# Mutations in a minibinder against an FCB group pathogenicity locus protein

The target is a pathogenicity locus protein from the FCB group of bacteria, possibly a single domain of it. Its site spans helices and loops, combining aromatic and other nonpolar side chains with charged ones. All structures and binding outcomes here, however plausible, are computed rather than measured.

Target sequence: MTPGSAPDDTQELQGIPGVGPSIARDLTELGIRRVEDLLGRDPNELYERLSARRGVRMDPCVLYVFRCAVYFAETERPEREFLKWWNWKRRVHANERSGAPT

Starting binder, 78 residues: SAEEELERFYREFSRYLRRRIDYVIRQYRRRRRNGEEEEEEEEEELIDRIEEVIQSALFSFEFRFDQLMERLRRRRRQ

The predicted pose of the binder on its target:
Amino acid sequence: MTPGSAPDDTQELQGIPGVGPSIARDLTELGIRRVEDLLGRDPNELYERLSARRGVRMDPCVLYVFRCAVYFAETERPEREFLKWWNWKRRVHANERSGAPT
Amino acid sequence: SAEEELERFYREFSRYLRRRIDYVIRQYRRRRRNGEEEEEEEEEELIDRIEEVIQSALFSFEFRFDQLMERLRRRRRQ
């Protein structure tokens, strides 16, 4: 094993707009370890599961980041404006299912 | 008291916002000193980062303020 510089398991995830170390750890806890693990995922379901794991309602920015992240993973040539996670407050991702429990 | 909680909320939010903006500006100044990217690209990135900070702060403000108001109203009923 090469000393000094073990790969950070979350480094790939932190390439996603709005995903820093904390949200990357959150995604890992939800079973998302690579960008491709986001394909087909429902951002609202991810947000609700995270809130349940924490026992509190998470900051809604997390939901907006999740929406942006799924778009990022599913889009070969993403548009610049849709990589600004704060634009996802009102823009709901097509994968979202209303009322689904986790 | 409600007054004390509202004043603390304002102070904490203001401090948070100042720290976030200061961090972004410091990173921009560091990159400019090191010549890491072209000036136009660095300025565009700075503007985007500041927009992100402001939008994030507005969302957090609304979220936490609603939580505070819910707590204060519930406490009054008890």
């Amino acid at each position: 094993m090469t000393p000094g510089s073990a790969p950070d398991d979350t480094q790939e995830l932190q390439g996603i707009p709005g995903v820093g170390p904390s949200i990357a750890r959150d995604l890992t806890e939800l079973g998302i370890r690579r960008v491709e693990d986001l394909l087909g995922r429902d951002p609202n379901e991810l947000y609700e599961r995270l809130s349940a794991r924490r026992g509190v309602r998470m900051d809604p920015c997390v939901l907006y980041v999740f929406r942006c992240a799924v778009y990022f993973a599913e889009t070969e040539r993403p548009e610049r404006e849709f990589l600004k996670w704060w634009n996802w407050k009102r823009r709901v991702h097509a994968n979202e299912r209303s009322g689904a429990p986790t | 008291s409600a007054e004390e909680e509202l004043e603390r909320f304002y102070r904490e939010f203001s401090r948070y916002l100042r720290r976030r903006i200061d961090y972004v500006i410091r990173q921009y100044r560091r990159r400019r000193r090191n010549g890491e990217e072209e000036e136009e690209e660095e300025e565009e990135e700075l503007i985007d980062r500041i927009e992100e900070v402001i939008q994030s702060a507005l969302f957090s403000f609304e979220f936490r303020f609603d939580q505070l108001m819910e707590r204060l109203r519930r406490r009054r009923r008890q």

The site comprises Pro60, Cys61, Tyr64, Arg80, Trp85 and Trp86 in the target's helices, and Arg57, Met58, Asp59, Lys84 and Lys89 in its loops. The binder meets it with its second helix. Mutations always refer to the binder, and each candidate is built from and compared with the current lead, initially the starting design.

## 1. Glu51Asp, Glu52Ala and Ser60Asp

When these mutations enter the current lead, predicted binding declines. Binder Glu51 forms a salt bridge with target Lys84, Glu51 and Glu52 hydrogen-bond to the target's tryptophans, and Ser60 grazes target Asp59. The candidate cannot be placed reliably. Shortened side chains or repulsion from Asp59 could each be responsible.

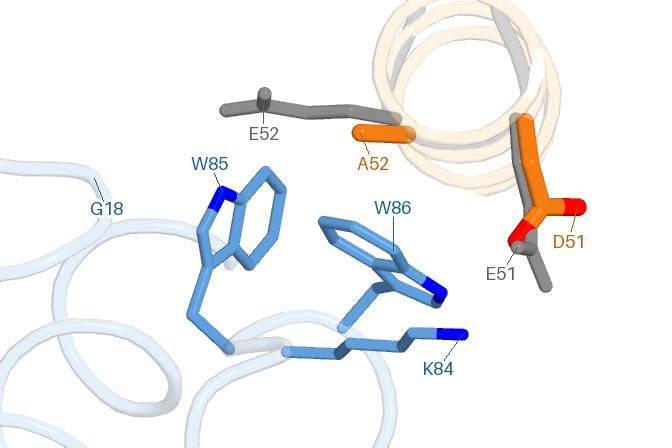
Glu52Ala and Glu51Asp overlaid on the earlier pose near target Lys84, Trp85 and Trp86, with old side chains gray, new ones orange and target residues blue. These views use one predicted model apiece and draw its polar contacts as dashes; the description keeps to bonds found in a majority of the models.

## 2. Phe59Tyr and Phe63Asn

Phe59Tyr with Phe63Asn seems to hurt predicted binding. Binder Phe59 rests against target Cys61, Tyr64, Trp85, Trp86 and Lys89, while Phe63 covers the target stretch from Arg57 to Pro60. Both replacements add polarity and asparagine removes a ring, but with no dependable pose their effects cannot be separated.

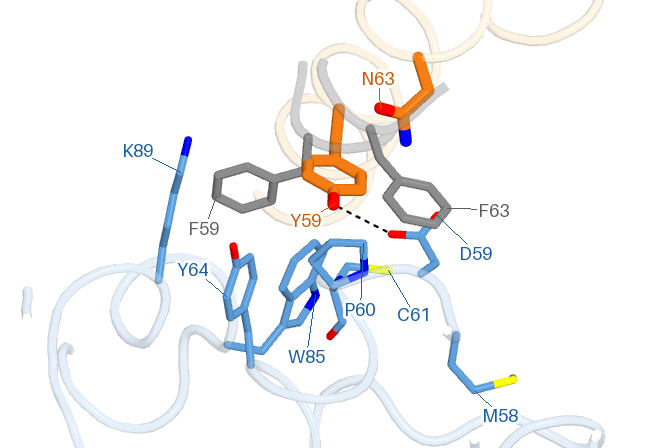
Phe59Tyr and Phe63Asn near target Met58, Pro60, Tyr64 and Trp85.

## 3. Glu44Gln

Introduced alone, Glu44Gln is a predicted setback for binding. Binder Glu44 lies against target Arg80 and forms a salt bridge with it. Glutamine keeps the size without the charge, and the binding mode becomes uncertain, suggesting that the charge helps hold this end of the helix.

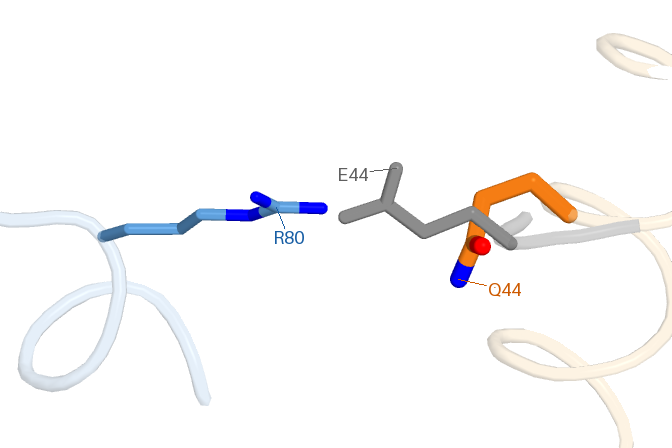
Glu44Gln beside target Arg80.

## 4. Glu52Tyr, Glu62Ala and Phe63Ser

With these mutations, the binder likely ranks below the current lead in predicted binding. They remove the acid that hydrogen-bonds to target Trp85, the salt-bridge partner of target Lys89 and the ring over target Pro60. No convincing complex emerges, and any of these losses may contribute.

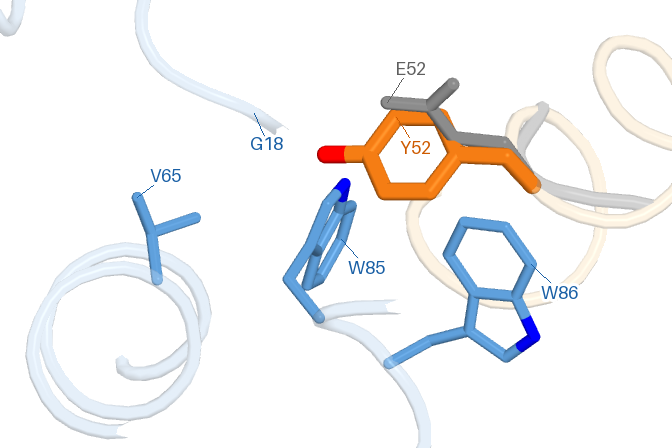
Glu52Tyr overlaid on the earlier pose near target Val65, Trp85 and Trp86.

## 5. Phe59Ser and Phe63Leu

This candidate's predicted affinity appears lower than that of the current lead. Both binder rings, which together cover the target from Pro60 across to the tryptophans, give way to smaller side chains. Lost nonpolar contact plausibly explains why its placement is unresolved.

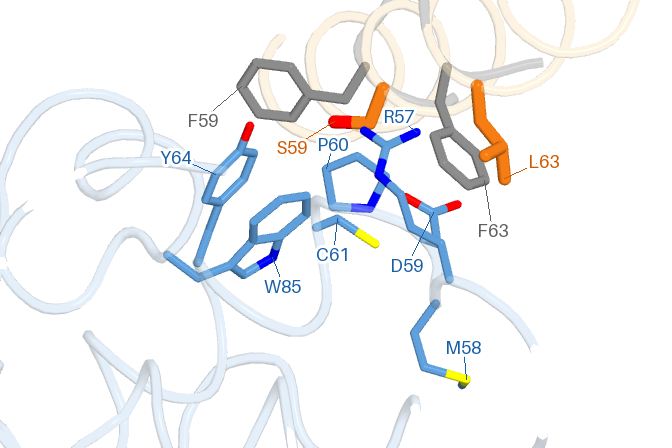
Phe59Ser and Phe63Leu near target Met58, Pro60, Tyr64 and Trp85.

## 6. Phe63Leu

When Phe63Leu is introduced by itself, predicted binding declines. Leucine remains hydrophobic, yet the pose is no longer well defined. The surface formed by target Arg57, Met58, Asp59 and Pro60 apparently needs more than hydrophobicity, perhaps phenylalanine's broad, flat face.

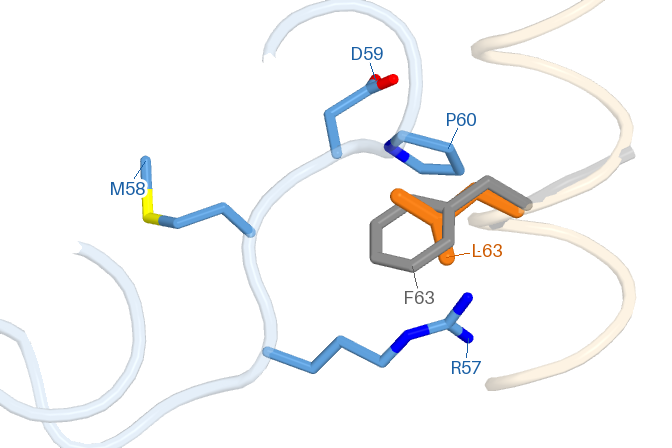
Phe63Leu overlaid on the earlier pose beside target Arg57 through Pro60.

## 7. Ile21Val and Phe59Tyr

Ile21Val with Phe59Tyr seems to help predicted binding. Binder Tyr59 retains the contacts of phenylalanine and adds a hydrogen bond to the backbone of target Trp86. Position 21, in the first helix, has no lasting target contact before or after. The new bond is a plausible cause, though not isolated, and the result points to Phe63Asn as the liability in candidate 2. Both mutations carry forward.

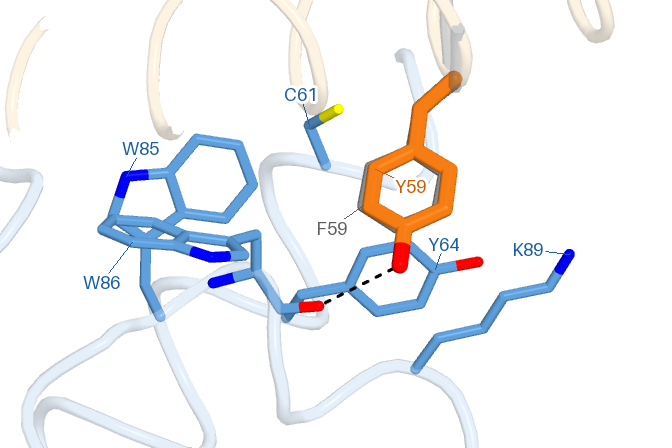
Phe59Tyr among target Cys61, Tyr64, Trp85, Trp86 and Lys89.

## 8. Glu44Val and Asp48Ser

Introduced together, Glu44Val and Asp48Ser are a major predicted setback for binding. Binder Glu44 and Asp48 both pair with target Arg80, and Asp48 also reaches Lys84. Neutral replacements cannot form these salt bridges, which may be why no reliable pose is found.

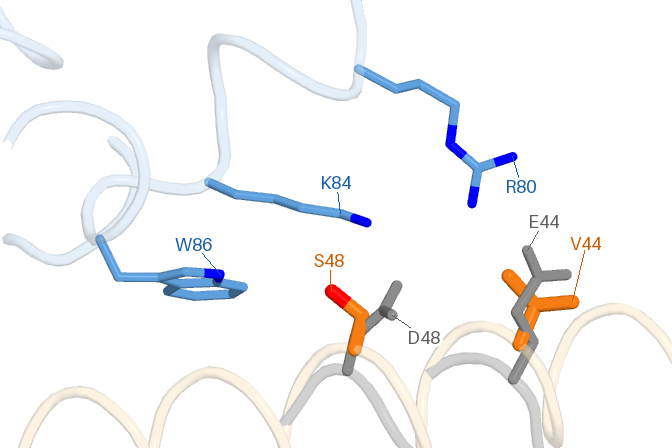
Asp48Ser and Glu44Val near target Arg80, Lys84 and Trp86.

## 9. Tyr59Asp

With Tyr59Asp, the binder likely ranks far below the current lead in predicted binding. A short, charged side chain replaces the ring nestled among target Cys61, Tyr64 and the tryptophans, and the complex becomes ill defined. Aspartate probably leaves this space unfilled and is costly to strip of water.

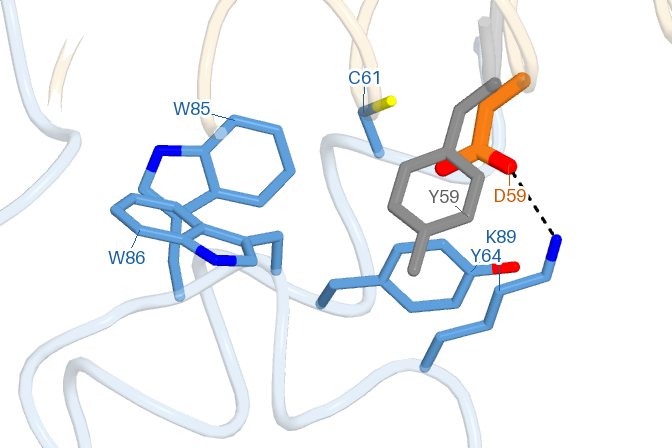
Tyr59Asp among target Cys61, Tyr64, Trp85, Trp86 and Lys89.

## 10. Glu44Lys, Ser56Glu and Glu62Asp

The predicted affinity of this candidate appears much lower than that of the current lead. On the lead's pose, binder Lys44 would face the like charge of target Arg80, Glu56 would put an acid against Trp85, and Asp62 would have less reach toward Lys89. The candidate's own orientation is uncertain, and no single cause stands out.

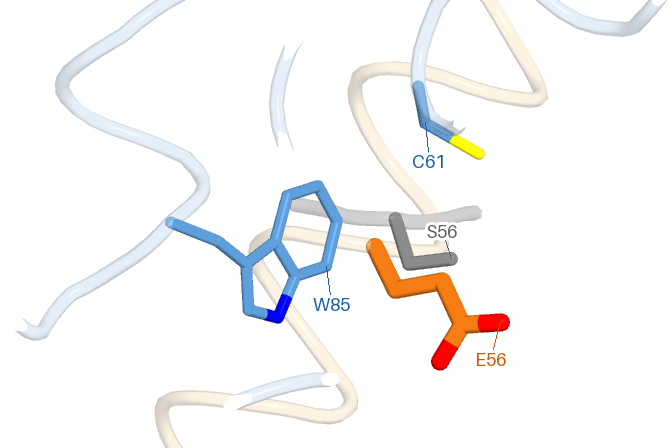
Ser56Glu near target Cys61 and Trp85.

## 11. Phe63His

When Phe63His enters the current lead, predicted binding declines sharply. Histidine offers a flat ring to target Arg57 through Pro60, but a smaller and more polar one, and no trustworthy pose results. Taken with leucine, this suggests that both shape and nonpolar character matter.

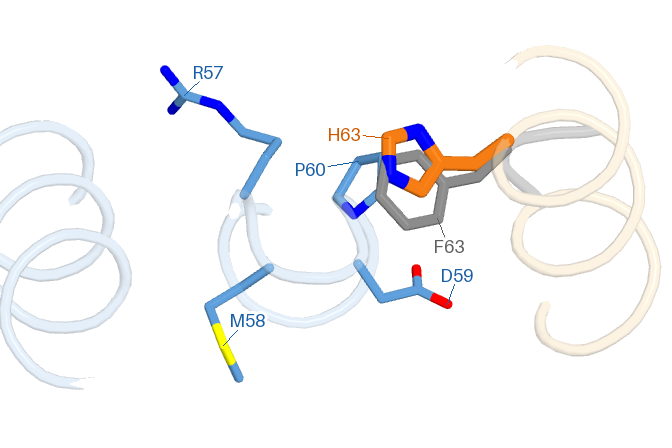
Phe63His overlaid on the earlier pose beside target Arg57 through Pro60.

## 12. Gln55Phe

Gln55Phe seems to help predicted binding greatly. Binder position 55 lies against target Trp86 both before and after, so the partner is unchanged. A phenyl ring probably matches the tryptophan's face better than a flexible, polar amide does. This candidate becomes the current lead.

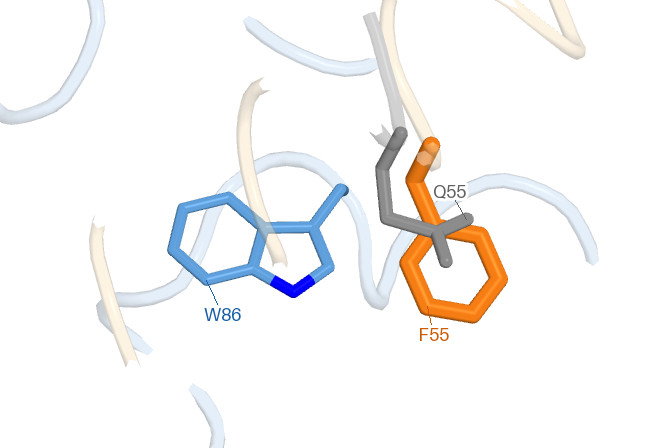
Gln55Phe against target Trp86.

## 13. Ile47Glu

Introduced into this binder, Ile47Glu is a predicted setback for binding. Neither side chain at this second-helix position touches the target consistently. The salt bridge from binder Glu44 to target Arg80, absent in the current lead, reappears, so the contacts do not explain the decline.

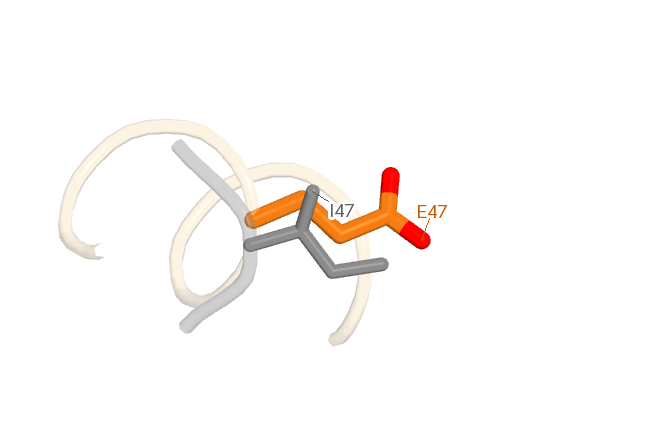
Ile47Glu, with no target residue near enough to draw.

## 14. Glu52Val, Phe55Tyr and Ser60Val

With these mutations, the binder likely ranks far below the current lead in predicted binding. Valine can reproduce neither the hydrogen bond from binder Glu52 to target Trp85 nor the one Ser60 now makes to target Asp59. Tyr55 adds a hydroxyl to the ring that meets Trp86. The candidate has no clear pose, and the individual effects are unknown.

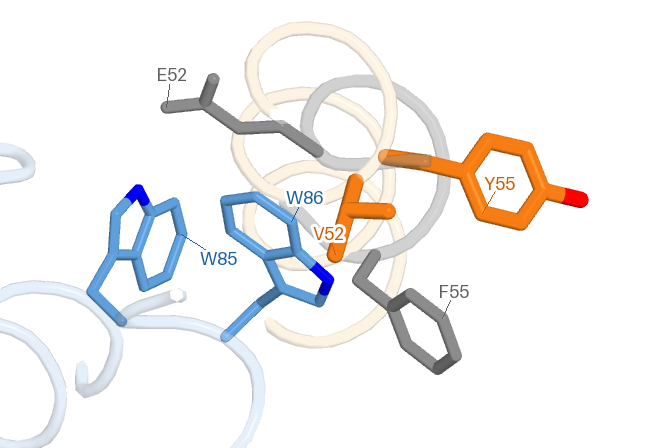
Glu52Val and Phe55Tyr overlaid on the earlier pose near target Trp85 and Trp86.

## 15. Ile54Val

The Ile54Val candidate's predicted affinity appears about the same as that of the current lead. This second-helix position makes no persistent target contact with either residue, so losing a methyl group plausibly matters little. The lead keeps isoleucine.

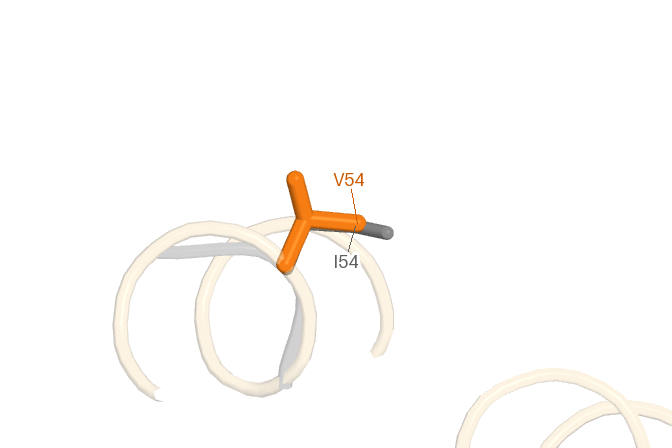
Ile54Val, with no target residue within drawing range.

## 16. Gln27Arg, Ser56Arg and Asp66Glu

When these mutations are introduced, predicted binding improves. Binder Arg56 lies against target Trp85, as serine did, and could offer it more surface or a cation–π interaction. Positions 27 and 66 form no regular target contacts, while binder Glu44 regains its salt bridge with target Arg80. The gain cannot be assigned to one mutation, and all three carry forward.

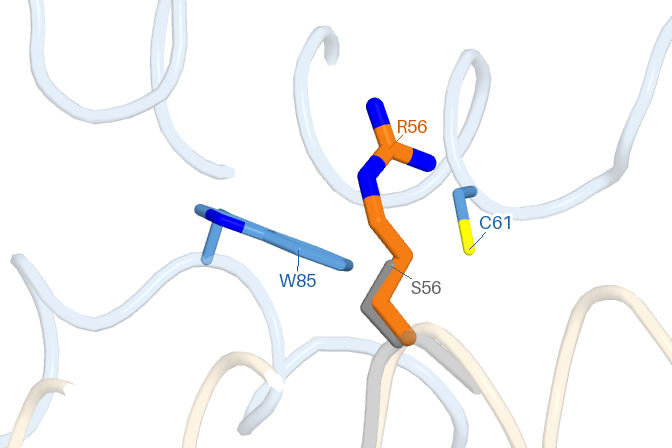
Ser56Arg near target Cys61 and Trp85.

## 17. Glu44Gln and Tyr59Ile

Glu44Gln with Tyr59Ile seems to hurt predicted binding severely. Binder Gln44 only brushes target Arg80. Ile59 still meets target Cys61 and Tyr64 but loses Trp85, Trp86, Lys89 and the backbone hydrogen bond, suggesting that it is too short to span the site. A regained salt bridge from binder Glu51 to target Lys84 does not compensate.

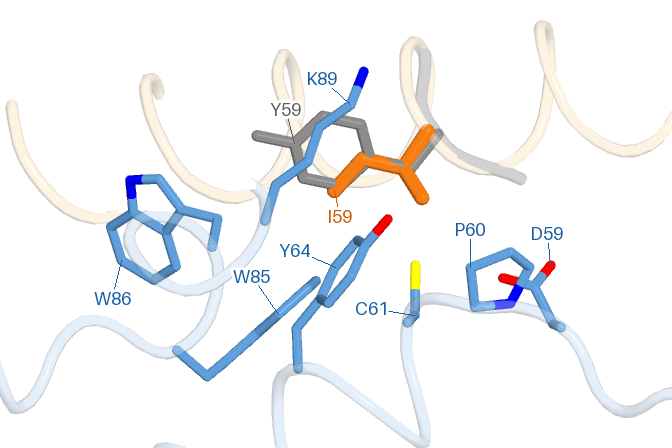
Tyr59Ile with target Cys61, Tyr64, Trp85, Trp86 and Lys89.

## 18. Phe9Leu

Introduced into this binder, Phe9Leu is predicted to be roughly neutral for binding. Neither residue at this first-helix position engages the target steadily, consistent with the lack of effect. The current lead is retained.

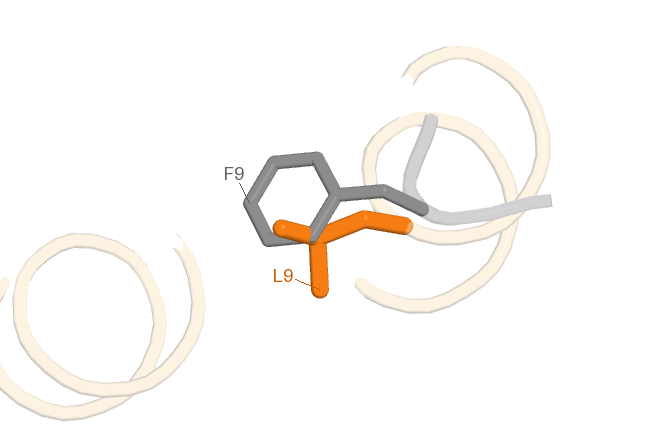
Phe9Leu, with no target residue close enough to show.

## 19. Glu52Thr and Phe63Tyr

With Glu52Thr and Phe63Tyr, the binder likely ranks far below the current lead in predicted binding. Threonine shortens the side chain that meets target Trp85 and Trp86, and tyrosine adds a hydroxyl to the ring over Arg57 through Pro60. Either could account for the unsettled pose.

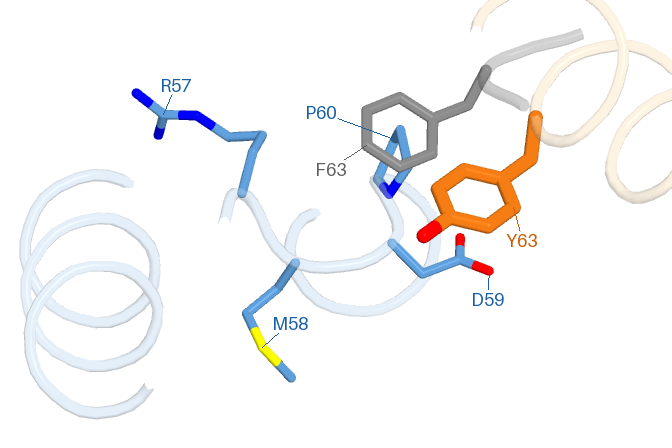
Phe63Tyr beside target Arg57, Met58, Asp59 and Pro60.

## Final design

Candidate 16 is the best overall, with a confidently modelled interface and far better predicted binding than the start. It carries Ile21Val, Gln27Arg, Gln55Phe, Ser56Arg, Phe59Tyr and Asp66Glu.

Final sequence: SAEEELERFYREFSRYLRRRVDYVIRRYRRRRRNGEEEEEEEEEELIDRIEEVIFRALYSFEFRFEQLMERLRRRRRQ

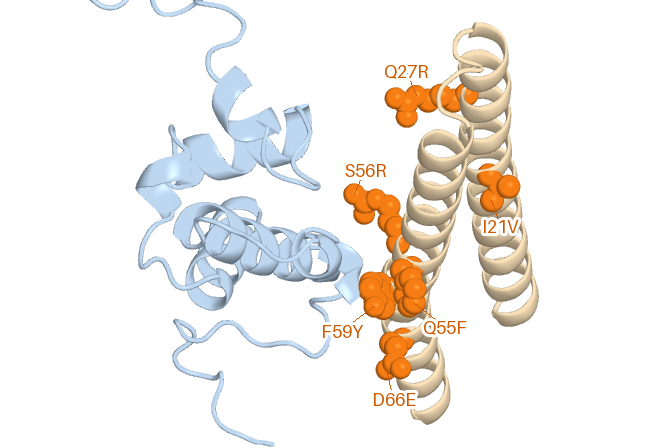
The final complex, with the target pale blue, the binder pale orange and side chains that differ from the start as orange spheres.

## What this target wants

The predictions favor a helix with an aromatic center: Phe55 against target Trp86, Tyr59 spanning target Cys61, Tyr64, the tryptophans and Lys89 while hydrogen-bonding to the Trp86 backbone, and Phe63 over target Arg57 through Pro60. Gln55Phe is the only gain isolated to a single mutation.

Around this center, they favor acids facing the target's basic residues: binder Glu44 for Arg80, Asp48 for Lys84 and Glu62 for Lys89. Binder Glu51, Glu52 and Ser60 supply hydrogen bonds to target Trp86, Trp85 and Asp59 respectively, and Arg56 lies against Trp85. Of these positions, only 44 is tested alone, so the others are less certain.

The predictions disfavor small or nonaromatic residues at binder position 59, every tested replacement of Phe63, and removing or reversing the charge at 44. Conservative changes outside the interface at 9 and 54 are tolerated, but Ile47Glu shows that a position without target contacts can still weaken predicted binding.